# Substitutions in a minibinder against a DUF1579 protein

A glutamate in a strand of the target, a DUF1579 domain-containing protein from Burkholderiales, gave this site its character: charged and nonpolar binder side chains met around it.

Target sequence: MRFQHTIIFIALCAVFLPATGQNKPQNDTKEVLSCTAAKDLVNTDLFGAWTLELQGNITTRLTMERNPEFAESLAGNFLLSNMRHDIFGDIEDGALDLEESNNGKDIIAIWKGRVQEGSCGKAISGQRRLTSSGVEQSFVLRRAGW

Starting 65-residue minibinder: MDELDEFLETLSDEQLEALIEYVRENQIMTIQELGELKSRVYYILARRKYRRRERRGGGAAAAAQ

This is the structural model for those sequences.
Amino acid sequence: MRFQHTIIFIALCAVFLPATGQNKPQNDTKEVLSCTAAKDLVNTDLFGAWTLELQGNITTRLTMERNPEFAESLAGNFLLSNMRHDIFGDIEDGALDLEESNNGKDIIAIWKGRVQEGSCGKAISGQRRLTSSGVEQSFVLRRAGW
Amino acid sequence: MDELDEFLETLSDEQLEALIEYVRENQIMTIQELGELKSRVYYILARRKYRRRERRGGGAAAAAQ
Repeated sequence: MRFQHTIIFIALCAVFLPATGQNKPQNDTKEVLSCTAAKDLVNTDLFGAWTLELQGNITTRLTMERNPEFAESLAGNFLLSNMRHDIFGDIEDGALDLEESNNGKDIIAIWKGRVQEGSCGKAISGQRRLTSSGVEQSFVLRRAGW
Repeated sequence: MDELDEFLETLSDEQLEALIEYVRENQIMTIQELGELKSRVYYILARRKYRRRERRGGGAAAAAQ
């Protein structure tokens, strides 16, 4: 199926989706004196090593870097059951959105997280949803102390 | 500009964001295809944001830099 025709068809079907995706501005004037505020983090701020905690009991290392193909985006990887999983996505307004694949093609999970307030950008938590089952797993990403 | 970019340019900022979310939620694209879509959409949004700043600051952009 051709990529361009698929996107145009989908958009035509979804043209009547509500225009409610606007993030409401936060009137929060609290500033973190020694670090970047959560809403101001950009992709490059997330590069490097992280510890991933899934469901509070599975721990593995996750790394993030510049996406080599789409330089304005994140890429990364982690091991799960000794298998490499790749992630791709972006951070905006303190919200981290990732998609995950284990075969370079299929999206097997969607991550939605938020930078933890007061963490100086060093902790991000949210839900990882498996696309095949809809099952959600909590996650926490913490900056590795390297 | 190709046919996809022309089409995406007709969409509002909110419609572009909704398109990305719809594609993600319904898993109708490969990881590579979604990455390309996002790259095109984010370029458009960034250009629109820059042009809005330039219009507002075109005569008074000297403020505070």

All structures here were predicted, and the binding outcomes were computed from them rather than measured.

That glutamate, Glu99, initially formed salt bridges with binder Arg24 and Lys38 and lay against binder Ile31 and Leu34. Each trial altered the working design, meaning the best so far, and substitutions were carried forward only where stated.

## Trial 1: E25Y+I28V+G35L

E25Y+I28V+G35L did essentially nothing to predicted binding. In binder helix 2, Tyr25 traded a salt bridge with target Arg129 for packing against Ile110, Lys112 and Arg129. The binder's Val28 still met target Ile10, while its Leu35 reached target Phe70 and Phe88. Added packing may have offset the lost charge pair.

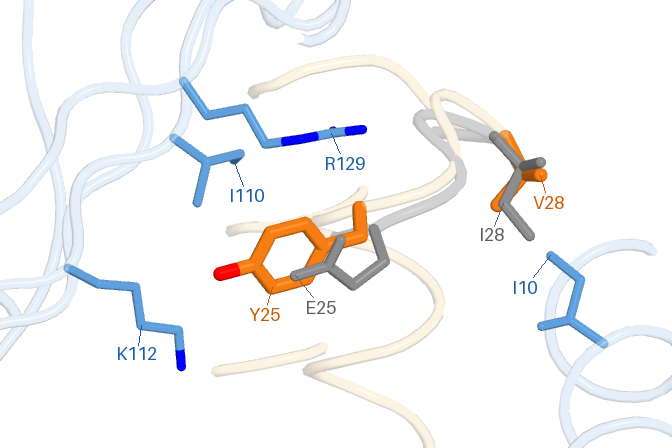
E25Y and I28V near target Ile10, Ile110, Lys112 and Arg129, with old side chains gray, new ones orange and target residues blue. Each close-up shows one of several predicted models, with close polar atoms joined by dashes; some don't hold up in repeat predictions, and the text doesn't count them.

## Trial 2: F7Y+R24L+I28L

Against the working design, F7Y+R24L+I28L likely tied on predicted binding. Binder Leu24, in helix 2, kept touching target Ile110 but gave up both the attraction to Glu99 and the like-charge proximity to Lys112, changes that perhaps cancelled. Binder positions 7 and 28 lost their nonpolar contacts without evident cost.

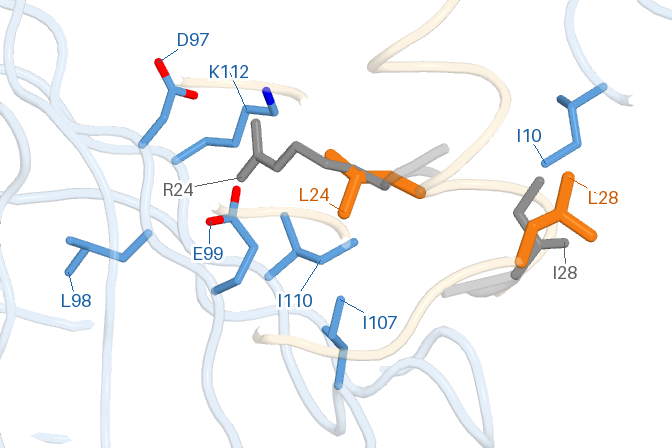
R24L and I28L near target Ile10, Glu99, Ile110 and Lys112.

## Trial 3: L4M+I28L+Y43A

Next came L4M+I28L+Y43A, and the result was a tighter predicted binder. Binder position 4, in helix 1, let go of target Gln4 and Ile7, and neither Leu28 nor Ala43 steadily touched the target. Binder Ile31 gained contact with target Glu100, but the contacts do not clearly explain the improvement. This became the working design.

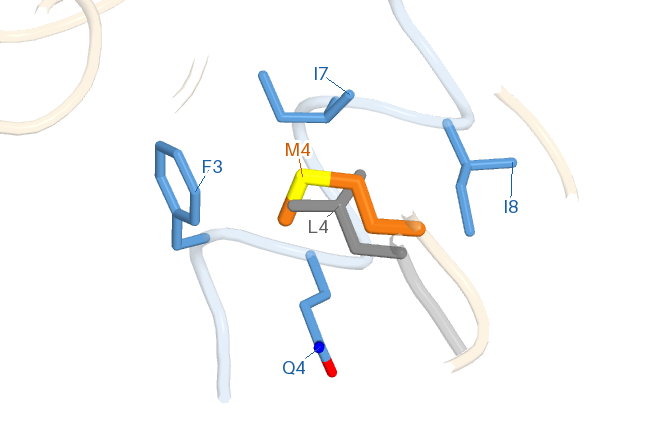
L4M near target Phe3, Gln4, Ile7 and Ile8.

## Trial 4: T30P+L37F+Y42L

T30P+L37F+Y42L: a worse predicted binder. Contacts scarcely changed: binder loop position 30 still rested on target Lys105, and in binder helix 3, position 37 remained disengaged while position 42 grazed target Asp90. Proline may have constrained the loop, though its effect was not isolated.

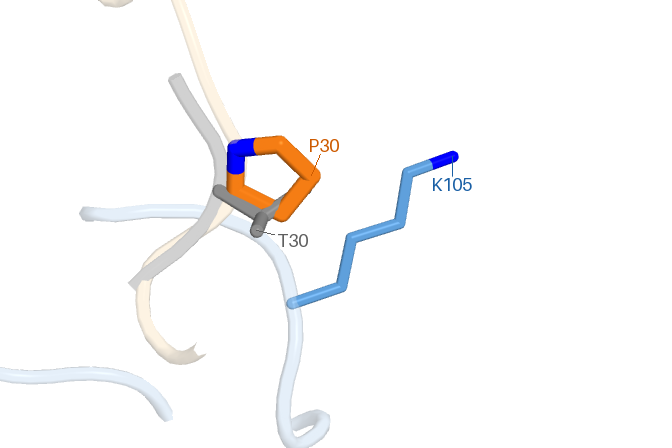
T30P beside target Lys105.

## Trial 5: L19F+E25A+I31M

The verdict on L19F+E25A+I31M was greatly reduced predicted binding. Binder Ala25 could not pair with target Arg129, and the binder shifted. Its Met31 preserved isoleucine's contacts, including a backbone hydrogen bond to target Lys105, and its Phe19 made no lasting contact. The missing salt bridge was a plausible cause.

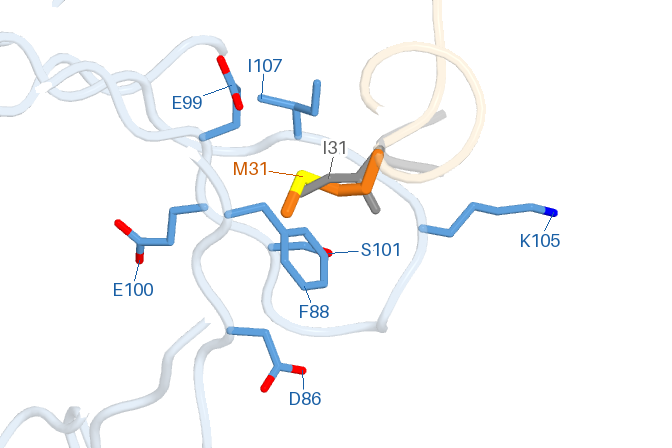
I31M among target Phe88, Glu99, Lys105 and Ile107.

## Trial 6: E14L+E25S+E36D

Relative to the working design, E14L+E25S+E36D reduced predicted binding. Short, neutral Ser25 on the binder only brushed target Arg129, again suggesting a cost for removing that salt bridge with little in exchange. Binder Asp36 stayed against target Phe70, and binder position 14 remained disengaged.

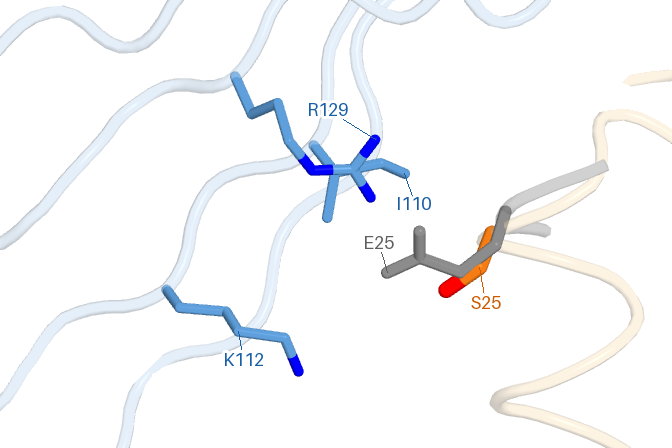
E25S near target Ile110, Lys112 and Arg129.

## Trial 7: G35E+K38L

Against the working design, G35E+K38L likely lost heavily on predicted binding, and the binder could not be placed reliably. Lys38, in binder helix 3, had bridged target Asp90 and Glu99. Removing its positive charge while adding a glutamate one turn away probably suited this acidic patch poorly.

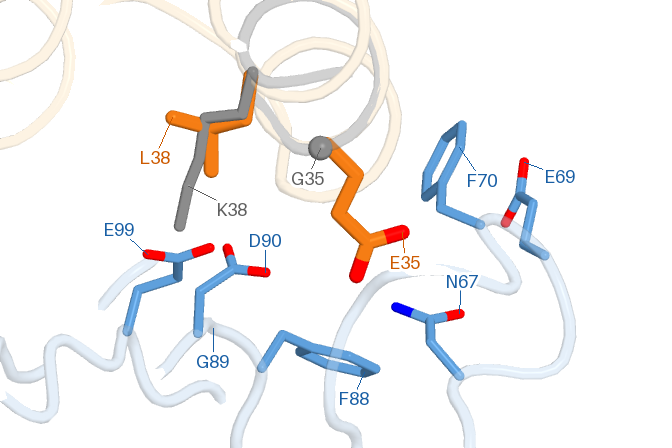
K38L and G35E, laid onto the earlier design's pose, near target Phe70, Asp90 and Glu99.

## Trial 8: E25Q+L28I+E36T

With E25Q+L28I+E36T, the result was a looser predicted binder. Binder Gln25 hydrogen-bonded to target Arg129 in place of the salt bridge, and the pose moved. Binder Thr36 still met target Phe70, while binder Ile28 found no steady partner. Since glutamine resembles glutamate in size, charge may have made the difference.

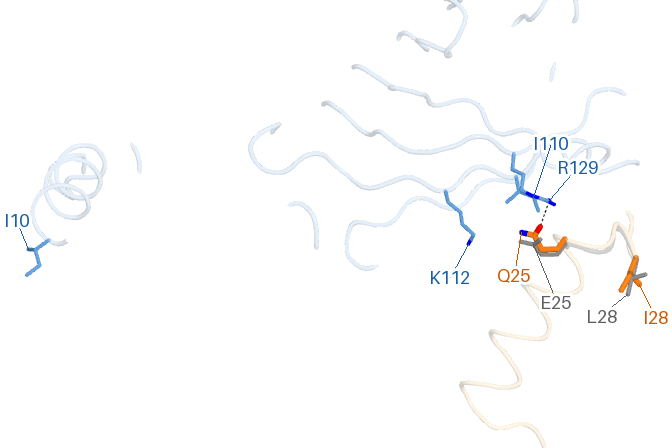
E25Q and L28I near target Ile10, Lys112 and Arg129.

## Trial 9: E17R+L34Y

E17R+L34Y: a better predicted binder. In binder helix 2, a disengaged glutamate became Arg17, which formed a salt bridge with target Glu92. In binder helix 3, Tyr34 met target Glu99 and Ile107 as leucine had, and the pose shifted. The new charge pair, the broader aromatic side chain or both may have helped. Both substitutions joined the working design.

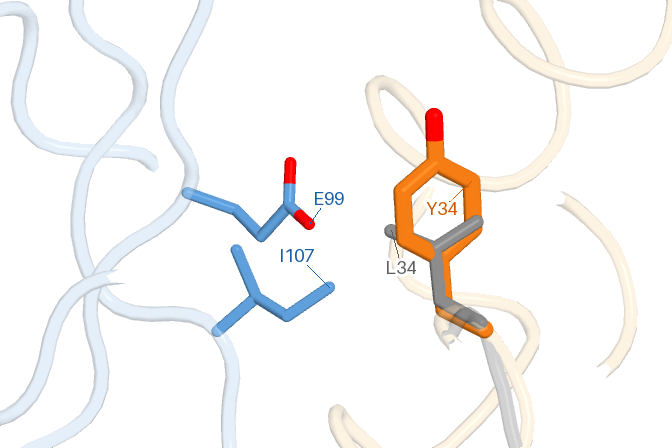
L34Y beside target Glu99 and Ile107, with the old binder laid onto the new pose.

## Trial 10: E14R+I31L+R48N

The verdict on E14R+I31L+R48N was roughly unchanged predicted binding. In a shifted pose, binder Leu31 lost target Glu99, Glu100 and Ser101 but retained Phe88, Gly104, Ile107 and the backbone bond to Lys105, which apparently sufficed. Neither Arg14 nor Asn48 engaged the target.

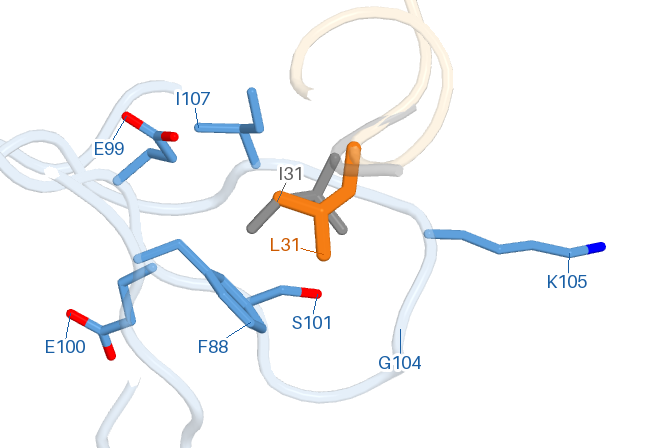
I31L among target Phe88, Glu99, Lys105 and Ile107.

## Trial 11: T30P+Y42L

T30P+Y42L sharply reduced predicted binding. Binder Pro30 now only grazed target Lys105, while binder Leu42 kept target Asp90 and added Glu72. The binder moved, gaining salt bridges to target Asp97 and Glu92 through its lysines, but its Arg17 lost target Glu92 and its Ile31 left target Glu99. The new contacts apparently did not compensate, and either substitution could have been responsible.

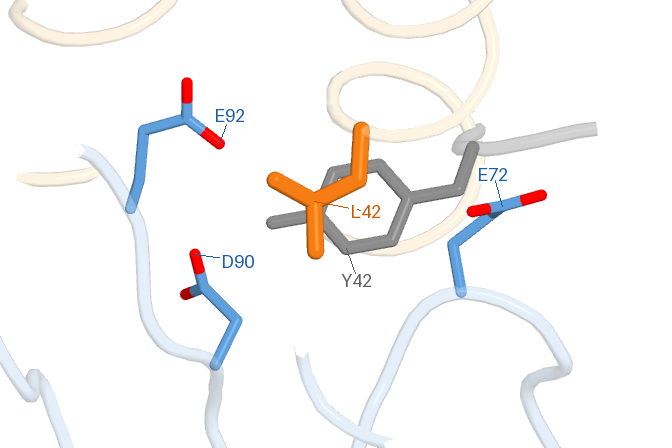
Y42L near target Glu72, Asp90 and Glu92.

## Trial 12: Y22S+R24Y+Y34K

Against the working design, Y22S+R24Y+Y34K likely lost by a wide margin on predicted binding, with no dependable bound arrangement. Binder Arg24 had paired with target Asp97 and Glu99, and binder Tyr34 had covered target Glu99 and Ile107. Disturbing either could have mattered, whereas binder Tyr22 had no steady contact to lose.

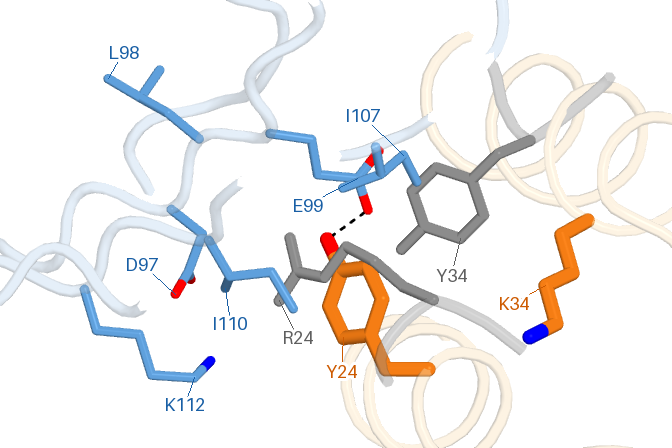
R24Y and Y34K near target Asp97, Glu99, Ile107 and Ile110.

## Trial 13: Q15N+Y22G+E36P

Next was Q15N+Y22G+E36P, which gave a looser predicted binder. Binder positions 15 and 22 stayed disengaged and its Pro36 still touched target Phe70, but the pose shifted and binder Lys38 exchanged target Asp90 for Asp97. Glycine and proline tend to destabilize helices, so the damage may have been structural.

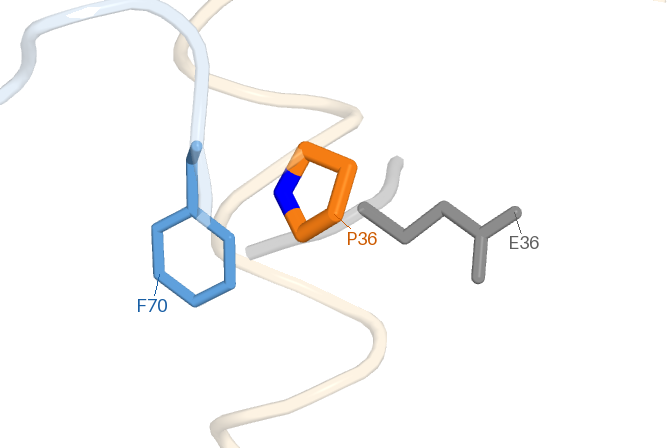
E36P beside target Phe70.

## Trial 14: F7E+L28Y

F7E+L28Y: no appreciable change in predicted binding. Neither binder position held a steady contact before or after, which may explain the tolerance. A shift separated binder Gln27 from target Thr131 without evident penalty.

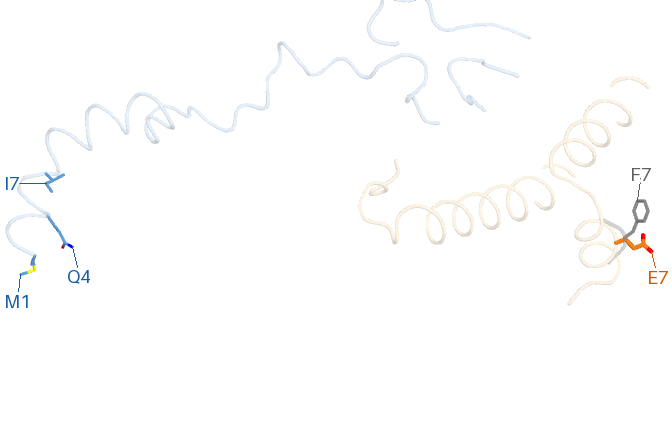
F7E near target Met1, Gln4 and Ile7.

## Trial 15: V23W+E25N

The verdict on V23W+E25N was much weaker predicted binding. Binder Asn25 offered target Arg129 a hydrogen bond instead of a salt bridge, and the pose changed. Bulky Trp23 made no lasting target contact but might have disturbed the binder's own packing.

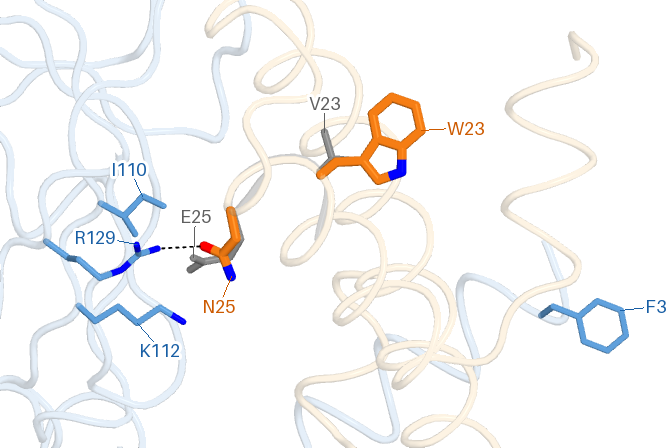
E25N and V23W near target Phe3, Ile110 and Arg129.

## Trial 16: E14R+R24M

E14R+R24M greatly reduced predicted binding. Binder Met24 lay against target Ile107 and Ile110 but could not pair with Asp97 or Glu99. The binder shifted, and its Lys38 left target Asp90 for Asp97. E14R had appeared in a tie, so R24M was the likelier cause. Leucine was perhaps tolerated here earlier because arginine did not yet pair with target Asp97.

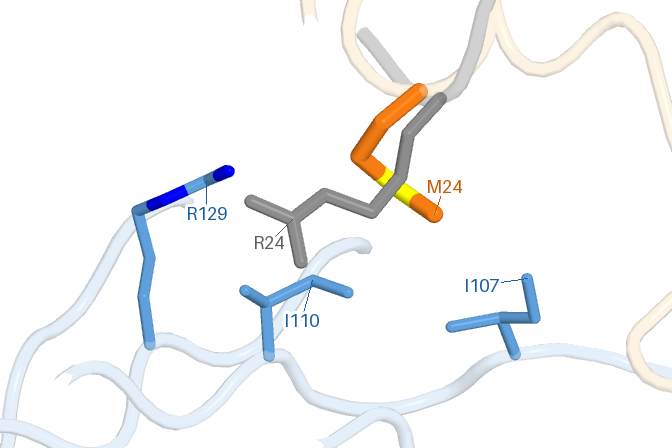
R24M near target Ile107, Ile110 and Arg129, with the old binder laid onto the new pose.

## Trial 17: R17K+K38Q

Against the working design, R17K+K38Q likely lost badly on predicted binding, and no trustworthy placement emerged. Binder Lys17 preserved the charge that had paired with target Glu92, whereas binder Gln38 removed the charge facing target Asp90 and Glu99. That made K38Q the stronger suspect.

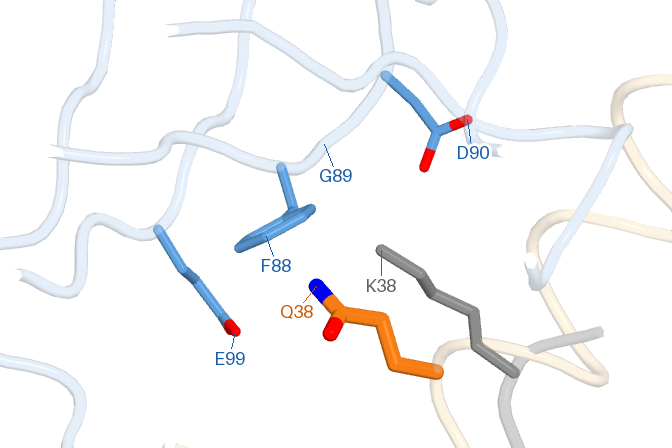
K38Q near target Phe88, Asp90 and Glu99.

## The final design

The best design came from trial 9 and carried L4M+E17R+I28L+L34Y+Y43A. It was predicted to bind far better than the start, with a confidently modelled interface.

Final sequence: MDEMDEFLETLSDEQLRALIEYVRENQLMTIQEYGELKSRVYAILARRKYRRRERRGGGAAAAAQ

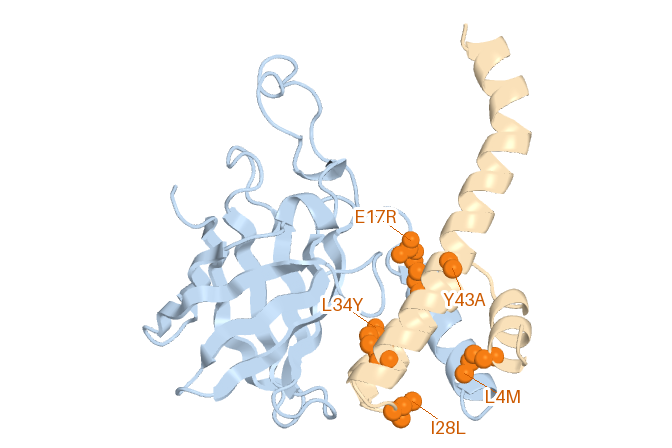
The final complex, with the target pale blue, the binder pale orange and side chains that differ from the start as orange spheres.

## What this target wants

The predictions favored complementary charges around a nonpolar contact, although substitutions always came in groups, so individual roles remain inferences. On the binder, that meant Lys38 facing target Asp90 and Glu99, Arg24 facing target Asp97 and Glu99, Arg17 facing target Glu92, and Glu25 facing target Arg129. They also favored isoleucine or leucine at binder position 31, against target Phe88 and Ile107 and backbone-bonded to Lys105, with binder Tyr34 alongside.

The predictions disfavored variants that neutralized binder Lys38 or, in the improved design, Arg24. The same held for small or neutral amide side chains at binder position 25, where only tyrosine, with its added packing, appeared in a tie. Variants combining T30P with Y42L, or placing glycine and proline within the binder's helices, were also predicted to bind less well.